The site on this DUF971 domain-containing protein from Brevibacterium poses a mixed chemical problem. It consists mostly of strands, where greasy side chains lie among glutamates, glutamines, arginines and a histidine. A binder has to cover the hydrophobic patches while finding partners for the polar groups it takes away from water.

The target sequence: MELIQNSSELCTLRNGSTAAYHVTIAGDVRNDINVPELIPGQHVQFELAPPFQRKTGGLHVTTGGLHVTWENHLGEKQVLDFTLQ

The starting binder, an antibody Fv: VH: QVQLQQSGPRLVRPSQTLSLTCAISGDSVSSILVTWSWIRQSPSRGLEWLGRTFKLFRILNDYAVSVKSRITVNPDTSRNQFTLQLNSVTPEDTALYYCARAKKKSPVLFTSAFDYWGQGTLVTVSS VL: QSALTQPASVSGSPGQSITISCTGTSSDIGDSDLVNWYQQHPDKAPKVLLYEVSKRPSGVSSRFSGSKSGNTASLTISGLQAEDQADYHCSSETRDPPIVFGGGTKLTVL

The predicted pose of the binder on its target:
Amino acid sequence: MELIQNSSELCTLRNGSTAAYHVTIAGDVRNDINVPELIPGQHVQFELAPPFQRKTGGLHVTTGGLHVTWENHLGEKQVLDFTLQ
Amino acid sequence: QVQLQQSGPRLVRPSQTLSLTCAISGDSVSSILVTWSWIRQSPSRGLEWLGRTFKLFRILNDYAVSVKSRITVNPDTSRNQFTLQLNSVTPEDTALYYCARAKKKSPVLFTSAFDYWGQGTLVTVSS
Amino acid sequence: QSALTQPASVSGSPGQSITISCTGTSSDIGDSDLVNWYQQHPDKAPKVLLYEVSKRPSGVSSRFSGSKSGNTASLTISGLQAEDQADYHCSSETRDPPIVFGGGTKLTVL
Repeated sequence: MELIQNSSELCTLRNGSTAAYHVTIAGDVRNDINVPELIPGQHVQFELAPPFQRKTGGLHVTTGGLHVTWENHLGEKQVLDFTLQ
Repeated sequence: QVQLQQSGPRLVRPSQTLSLTCAISGDSVSSILVTWSWIRQSPSRGLEWLGRTFKLFRILNDYAVSVKSRITVNPDTSRNQFTLQLNSVTPEDTALYYCARAKKKSPVLFTSAFDYWGQGTLVTVSS
Repeated sequence: QSALTQPASVSGSPGQSITISCTGTSSDIGDSDLVNWYQQHPDKAPKVLLYEVSKRPSGVSSRFSGSKSGNTASLTISGLQAEDQADYHCSSETRDPPIVFGGGTKLTVL
């Protein structure tokens, strides 16, 4: 799994390995991403959360990171955390 | 049923902006299921992907590093078309320019198999 | 940017089979199932012939087949016909730029 931050608004997650299943992307994303399968070489493009989000009673500040999970072709759980700029 | 019709000038002077338009029928420029690309072809470089416009929650762009500082791709929902603007052109930008569509597998899961192409526009950059 | 490597030309006689290679890095070809092939006749736009290494769109003849071994993808045309005379391009999804093409192969039918 390989992350490319295209801009402050857009990221790409590319699978440069064997097929990945039940791929989830959470953290500083506009919405949680769930993809059933990411075949070798395939990429997901998704929006990052805005720098600030309005909440009842205050500002929500982004954490500066992404949490990516998947299962490999053997069903083994994998986790990677990424830092955003 | 999907057709891409290109238009724009065929001769552009060095340092000017190259502008091309791709009109879409049979699909929508704002569809979340597709991406809209510009690709050029020259004898020296072959086919070269330049950039695309697509929709997630909003309209976004993705550009090749080689042209990122000079390129803009804009959708026009009201006319169902998208444009290429390439600034500060040189004779190295002389090429046959195509617009093309690629289907996504899901709103966030992208592919780059281009299933529909425009007719091509040969743009010469010369003084 | 490195293009994917294709032979500049190949030739064959009607009825023969020919193979066109497309070679890249492990990240561009070896570890990628997103290799596509396009056919381009003179003065025409490219037309997708194969996607995801070996899948054929509707309307593409089963004479066209694709495979991949190591860092080389291959397009095979069996039962070669005169109308197969064209340029053939491979492409793959890459890290940056996200899409790269081969240099193209001119097929001559003798």

All structures and binding effects here are computed rather than measured, and may be mistaken. Numbering runs sequentially along each chain, with no antibody scheme. Binder residues are marked heavy or light, and all others belong to the target. Each candidate is compared with the parent sequence, the best design so far.

## Light S32R

What happens when the binder carries light S32R? Predicted binding deteriorates sharply. The serine, in CDR-L1, only grazes target R14, P40 and G41. Arginine may crowd this spot or repel R14, though the candidate cannot be placed reliably on the target.

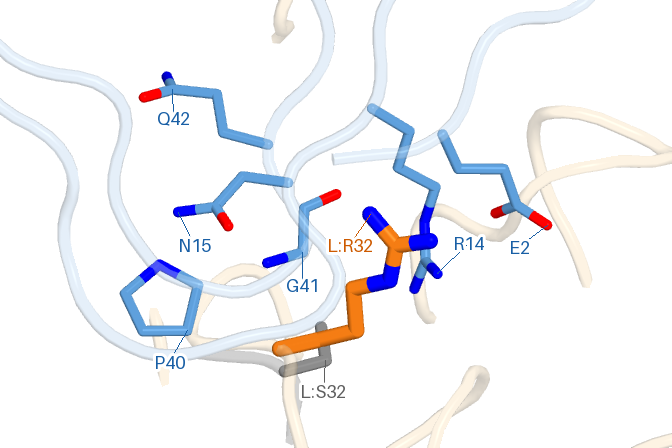
Light S32R is overlaid on the parent's pose near target R14, P40 and G41, with the old side chain gray, the new one orange and target residues blue. Dashes in these pictures mark polar contacts in a single prediction; only those that persist from model to model count as bonds in the text.

## Light D31Y + light E93T

How would affinity compare with light D31Y + light E93T? It is predicted to be far lower. Light D31 skirts target G16, S17, P40 and G41, while light E93 hydrogen-bonds to H43 and, through its backbone, to R14. No dependable complex emerges. Threonine may fall short of H43, or tyrosine may not fit.

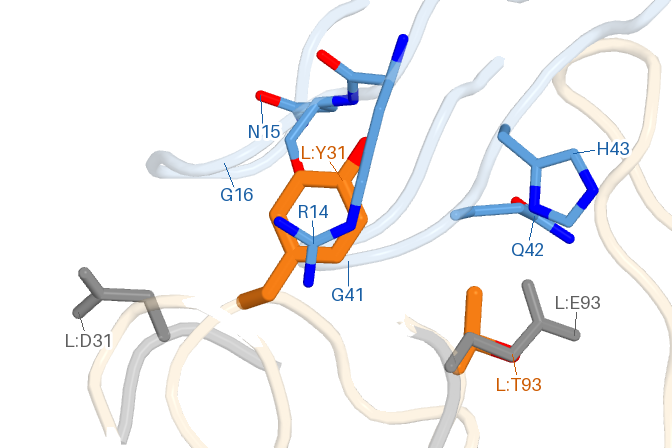
Light D31Y + light E93T are overlaid on the parent's pose near target R14, G16 and H43.

## Heavy F110P + light D33N

Is heavy F110P + light D33N good or bad for binding? Very bad, by prediction. Heavy F110 lies against target H43 and Q45 and shares a backbone hydrogen bond with H43, as light D33 does with P40. The new arrangement is uncertain, but proline is a plausible culprit, lacking both an aromatic ring and a backbone NH.

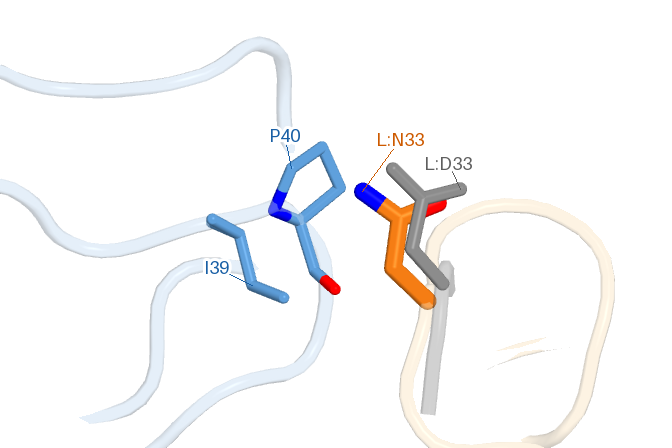
Light D33N is overlaid on the parent's pose beside target I39 and P40.

## Heavy V108G + light T94D

Does heavy V108G + light T94D push affinity up or down? Down, in the prediction. Heavy V108, in CDR-H3, covers target I33 and V44 and pairs with the backbone of Q45, whereas light T94 hardly reaches R14. Glycine probably sacrifices hydrophobic contact and loosens the loop, although there is no trustworthy structure to check.

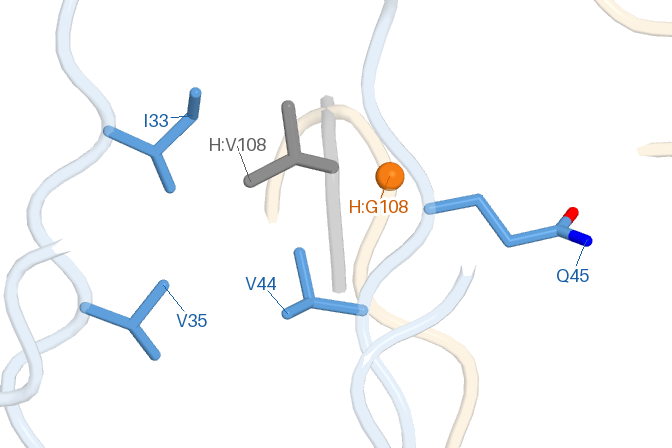
Heavy V108G is shown with target I33, V44 and Q45.

## Heavy F57S + light D33K

With heavy F57S + light D33K, does the binder hold on differently? Yes, it is predicted to hold better, and this becomes the parent sequence.

Heavy F57, in CDR-H2, rests against target R30, N31 and E47, polar company for a phenyl ring. Serine keeps the backbone bond to E47 and adds hydrogen bonds to R30 and E47, which may suit this patch better. Light K33 retains the aspartate's contacts with P40, and heavy K68 gains a hydrogen bond to the backbone of N6. Neither change can take sole credit.

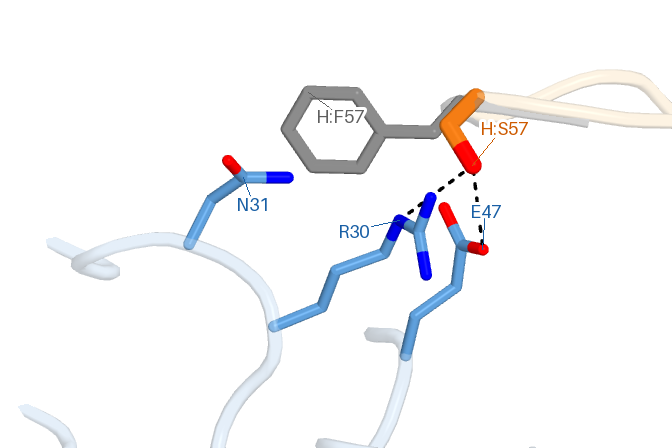
Heavy F57S is shown with target R30, N31 and E47.

## Heavy L56G + light R95K

What does heavy L56G + light R95K do to binding? A steep decline is predicted, with no clear binding geometry. Heavy L56 leans on target F46 and E47, and light R95 on E2 and I4. Glycine offers no side chain for packing, and lysine, though still positive, may not replace arginine's broad, flat tip.

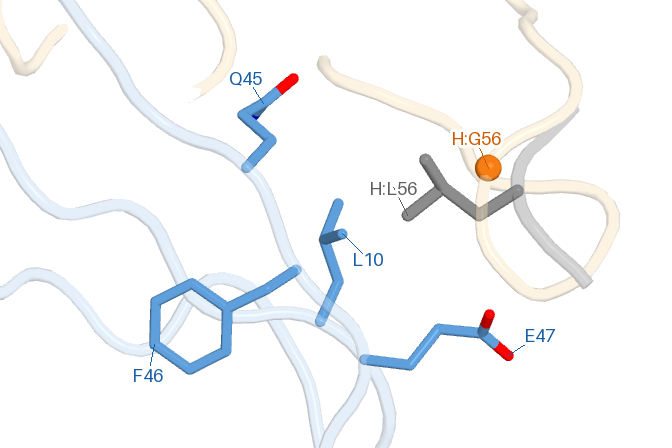
Heavy L56G is overlaid on the parent's pose near target F46 and E47.

## Light P98Y

If only light P98Y is introduced, how does affinity compare? Predicted affinity is higher, and the change is carried forward.

The proline, in CDR-L3, brushes target H43, and the tyrosine finds no lasting target partner. Elsewhere, heavy F110 gains packing against H43, while light K33 loses its contacts with P40 and light L34 leaves I39. Tyrosine may help by reshaping the binder's loops, but the contacts do not explain the gain.

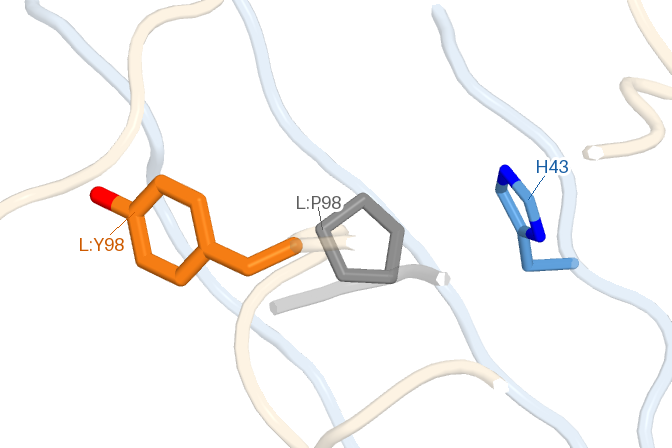
Light P98Y is shown with target H43.

## Heavy F54V + heavy V108L

Does heavy F54V + heavy V108L help or harm? It is expected to harm binding greatly. Heavy F54 touches target L10, and heavy V108 meets V44 and the backbone of Q45. Both replacements stay hydrophobic, which suggests a problem of shape, though their placement is unresolved.

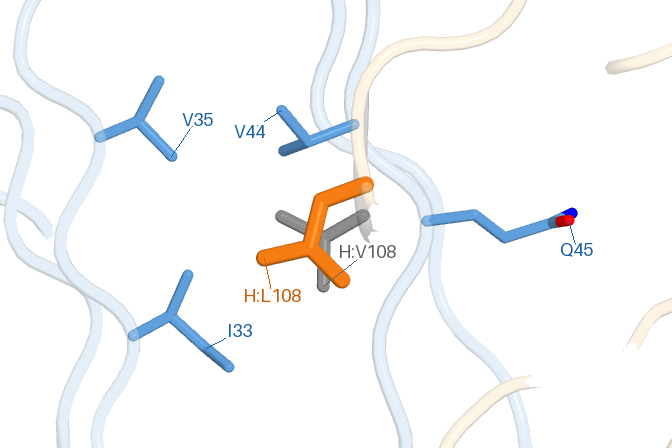
Heavy V108L is shown with target I33, V44 and Q45.

## Heavy S57Y + light R95Y

Does swapping in heavy S57Y + light R95Y alter the grip? Yes, the modelled grip is much weaker, and no convincing complex forms. In the parent sequence, heavy S57 hydrogen-bonds to target E47 and light R95 forms a salt bridge with E2. One tyrosine returns a large ring to a polar patch and the other removes a charge, so either could be responsible.

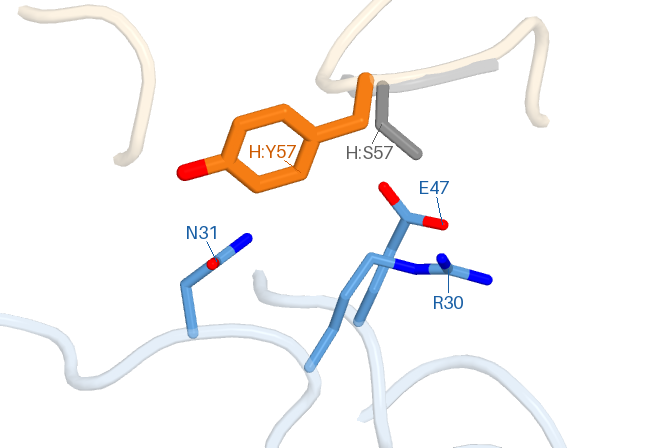
Heavy S57Y is shown with target R30, N31 and E47.

## Heavy L56Q + light S32Q

What becomes of binding with heavy L56Q + light S32Q? It is predicted to fall a long way. Heavy L56 covers target F46 and E47, while light S32 now nestles against G16 and P40, its backbone bonded to that of G41. The new contacts are uncertain, but glutamine may be too polar for the first site and too long for the second.

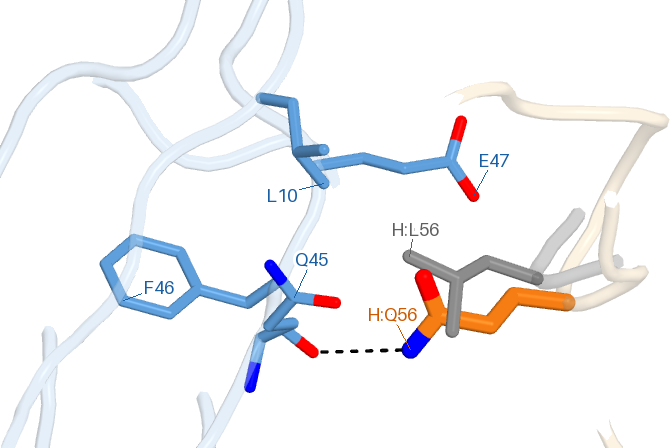
Heavy L56Q is shown with target F46 and E47.

## Heavy L109Y + light K33R

How would a version with heavy L109Y + light K33R compare? Its computed affinity is far lower. Heavy L109 touches target Q42, whereas tyrosine also reaches V35, L38 and V44 and hydrogen-bonds to the backbone of E37. Light R33 adds a salt bridge to E2 but, like the lysine, sits against positively charged R14.

Meanwhile, heavy F110 loses its backbone bond to H43. The added contacts may come with strain, but they offer no clear explanation for so large a drop.

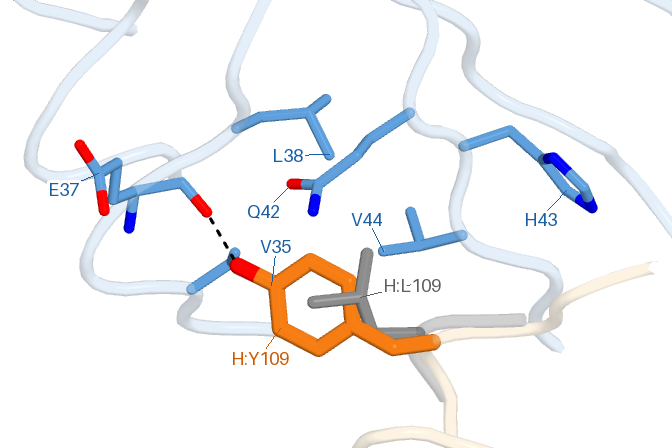
Heavy L109Y is shown with target V35, E37, L38, Q42 and V44.

## Heavy L56Y + heavy F110S

Good or bad for binding: heavy L56Y + heavy F110S? Very bad, the prediction says, and it leaves the pose unsettled. Serine cannot cover target H43 and Q45 as phenylalanine does, and tyrosine may fit poorly against F46 and E47. Replacements for heavy L56 keep faring badly, though always alongside another change.

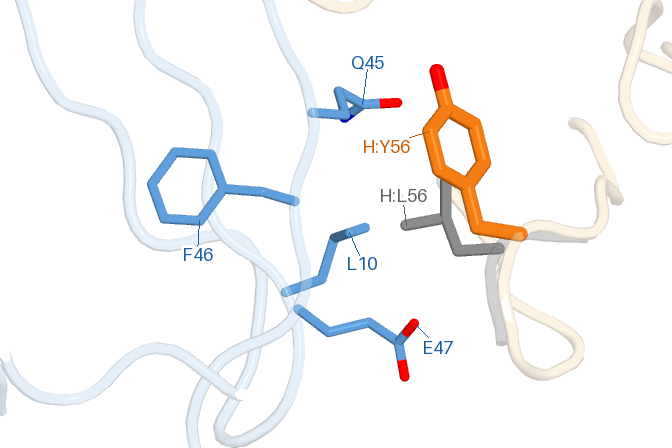
Heavy L56Y is overlaid on the parent's pose near target F46 and E47.

## Heavy F110H + light L34I

Does heavy F110H + light L34I change the binder's hold? Not really: predicted binding is level, and the parent sequence stays. Histidine gives up phenylalanine's packing and backbone bond with target H43, but remains against Q45 and hydrogen-bonds to it. Light I34 keeps G41 and Q42 and adds I39. Gains and losses may cancel.

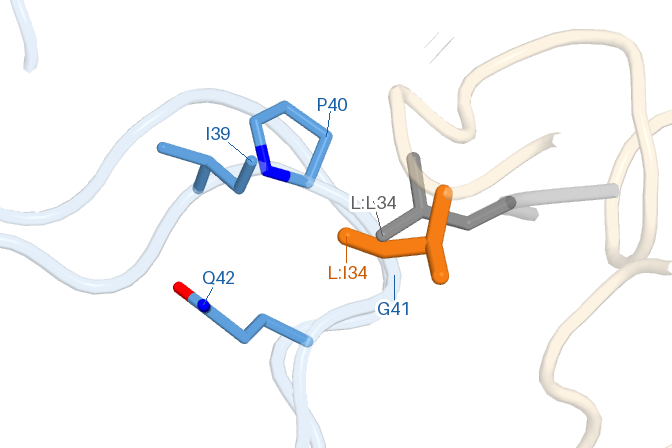
Light L34I is shown with target I39, G41 and Q42.

## Heavy R58Q + heavy L109N

How does binding respond to heavy R58Q + heavy L109N? It is expected to weaken severely. Heavy R58 forms salt bridges with target E9 and E47, despite nearby R30, and heavy L109 rests on Q42. With no reliable structure, the lost charge and the lost hydrophobic surface are both reasonable suspects.

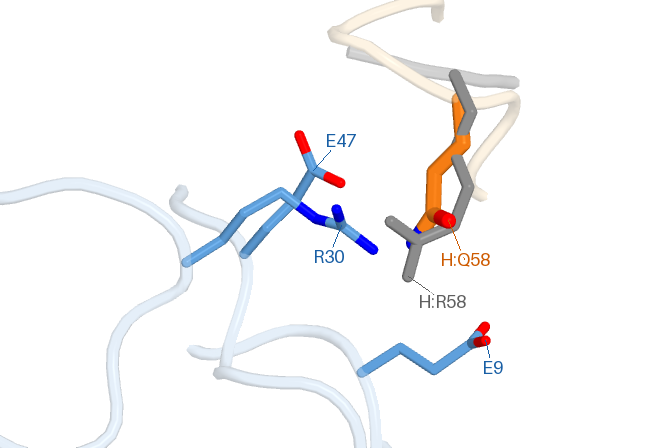
Heavy R58Q is overlaid on the parent's pose near target E9, R30 and E47.

## Heavy L60Y + light P97T

Where would affinity stand with heavy L60Y + light P97T? It is predicted to be higher, so both changes join the parent sequence.

Heavy L60 simply lies against target E47. Tyrosine keeps that contact, hydrogen-bonds to E47 and reaches L10, so its ring and hydroxyl seem suited to a leucine beside a glutamate. Light P97 only skims N6, T12 and Q45, whereas threonine settles against H43.

Around them, heavy L109 picks up V44, light L34 regains I39, and light K33 recovers its backbone bond to P40. Heavy F54 leaves L10, and heavy R58 loses both its E47 salt bridge and its closeness to R30. The benefit could come from either change or both.

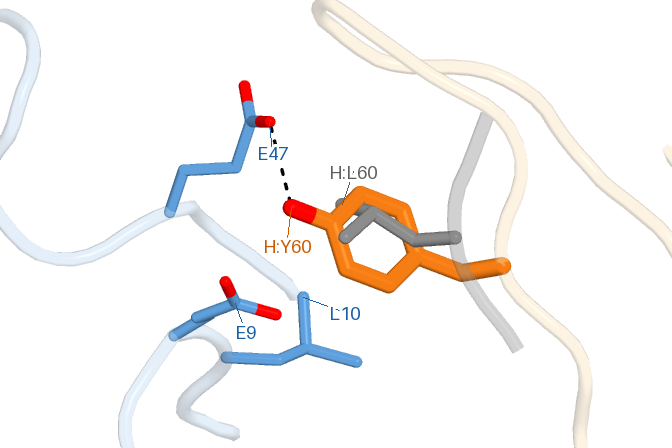
Heavy L60Y is shown with target E9, L10 and E47.

## Heavy F110L + light K33W

Which way does heavy F110L + light K33W move affinity? Far down, by prediction. Leucine still touches target H43 but loses the backbone bond to it and the packing against Q45. Light W33 preserves the contacts with P40. Heavy L109 also leaves V44, while heavy F54 meets Q45. Losing the flat ring at heavy 110 may be the main cost, though tryptophan could contribute.

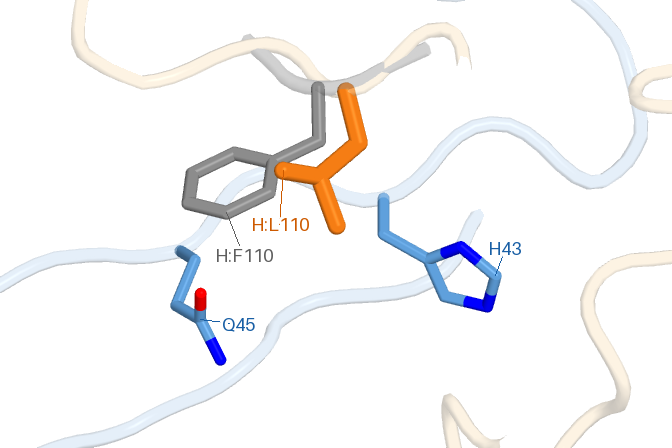
Heavy F110L is shown with target H43 and Q45.

## Heavy V108H + light K33Y

Is the hold any different with heavy V108H + light K33Y? It is predicted to be about the same, and neither change is kept. Histidine maintains valine's contacts with target I33 and Q45, including the backbone bond, and trades V44 for F46. Light Y33 keeps P40 and adds I39. These gains may offset heavy L109 losing V44 and heavy F110 losing its backbone bond to H43.

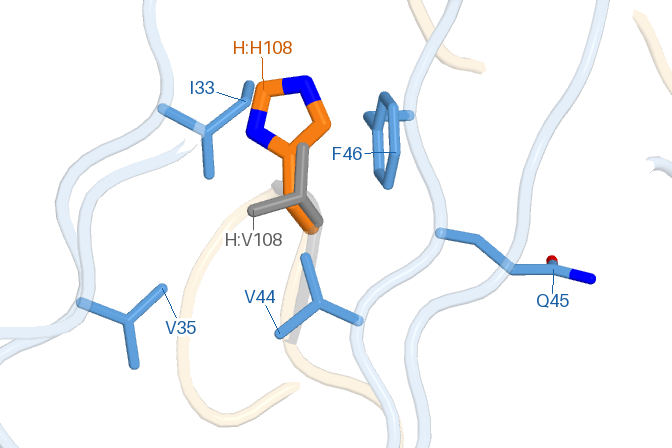
Heavy V108H is shown with target I33, V44, Q45 and F46.

## What this target wants

The best design overall carries heavy F57S + heavy L60Y + light D33K + light P97T + light P98Y. It is predicted to bind far better than the start, with moderate confidence in its modelled interface.

Its sequence: VH: QVQLQQSGPRLVRPSQTLSLTCAISGDSVSSILVTWSWIRQSPSRGLEWLGRTFKLSRIYNDYAVSVKSRITVNPDTSRNQFTLQLNSVTPEDTALYYCARAKKKSPVLFTSAFDYWGQGTLVTVSS VL: QSALTQPASVSGSPGQSITISCTGTSSDIGDSKLVNWYQQHPDKAPKVLLYEVSKRPSGVSSRFSGSKSGNTASLTISGLQAEDQADYHCSSETRDTYIVFGGGTKLTVL

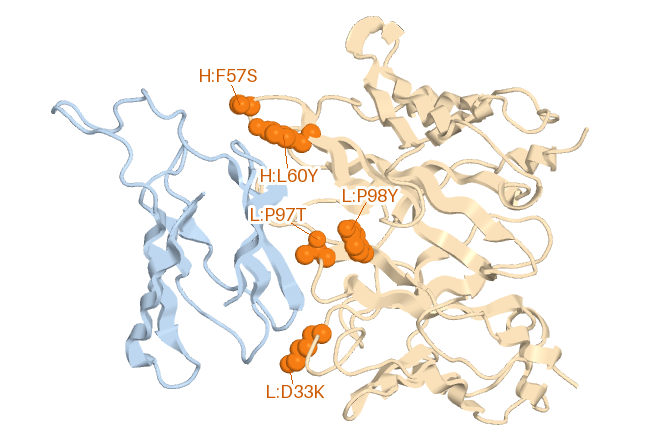
The final complex shows the target in pale blue and the binder in pale orange, with side chains that differ from the start as orange spheres.

The predictions favor a CDR-H3 that lies along target Q42 to Q45, making backbone hydrogen bonds from heavy 108 and 110. That means valine at heavy 108, leucine at heavy 109 and phenylalanine at heavy 110, with histidine apparently tolerated at either end.

Around target E47, they favor mixed chemistry: leucine at heavy 56 against F46, a small hydrogen-bonding residue at heavy 57, arginine at heavy 58 for E9, and tyrosine at heavy 60 spanning L10 and E47.

On the other chain, they favor a small light 32, glutamate at light 93 and threonine at light 97 for target H43, and arginine at light 95 for E2. Light 34 suits a branched hydrophobic residue, light 33 can meet P40 with varied side chains, and tyrosine at light 98 seems to help indirectly.

The predictions argue most directly against arginine at light 32. More tentatively, since those changes come in pairs, they discourage glycine at heavy 56 or 108, a nonaromatic heavy 110, and removing the arginines that face target glutamates.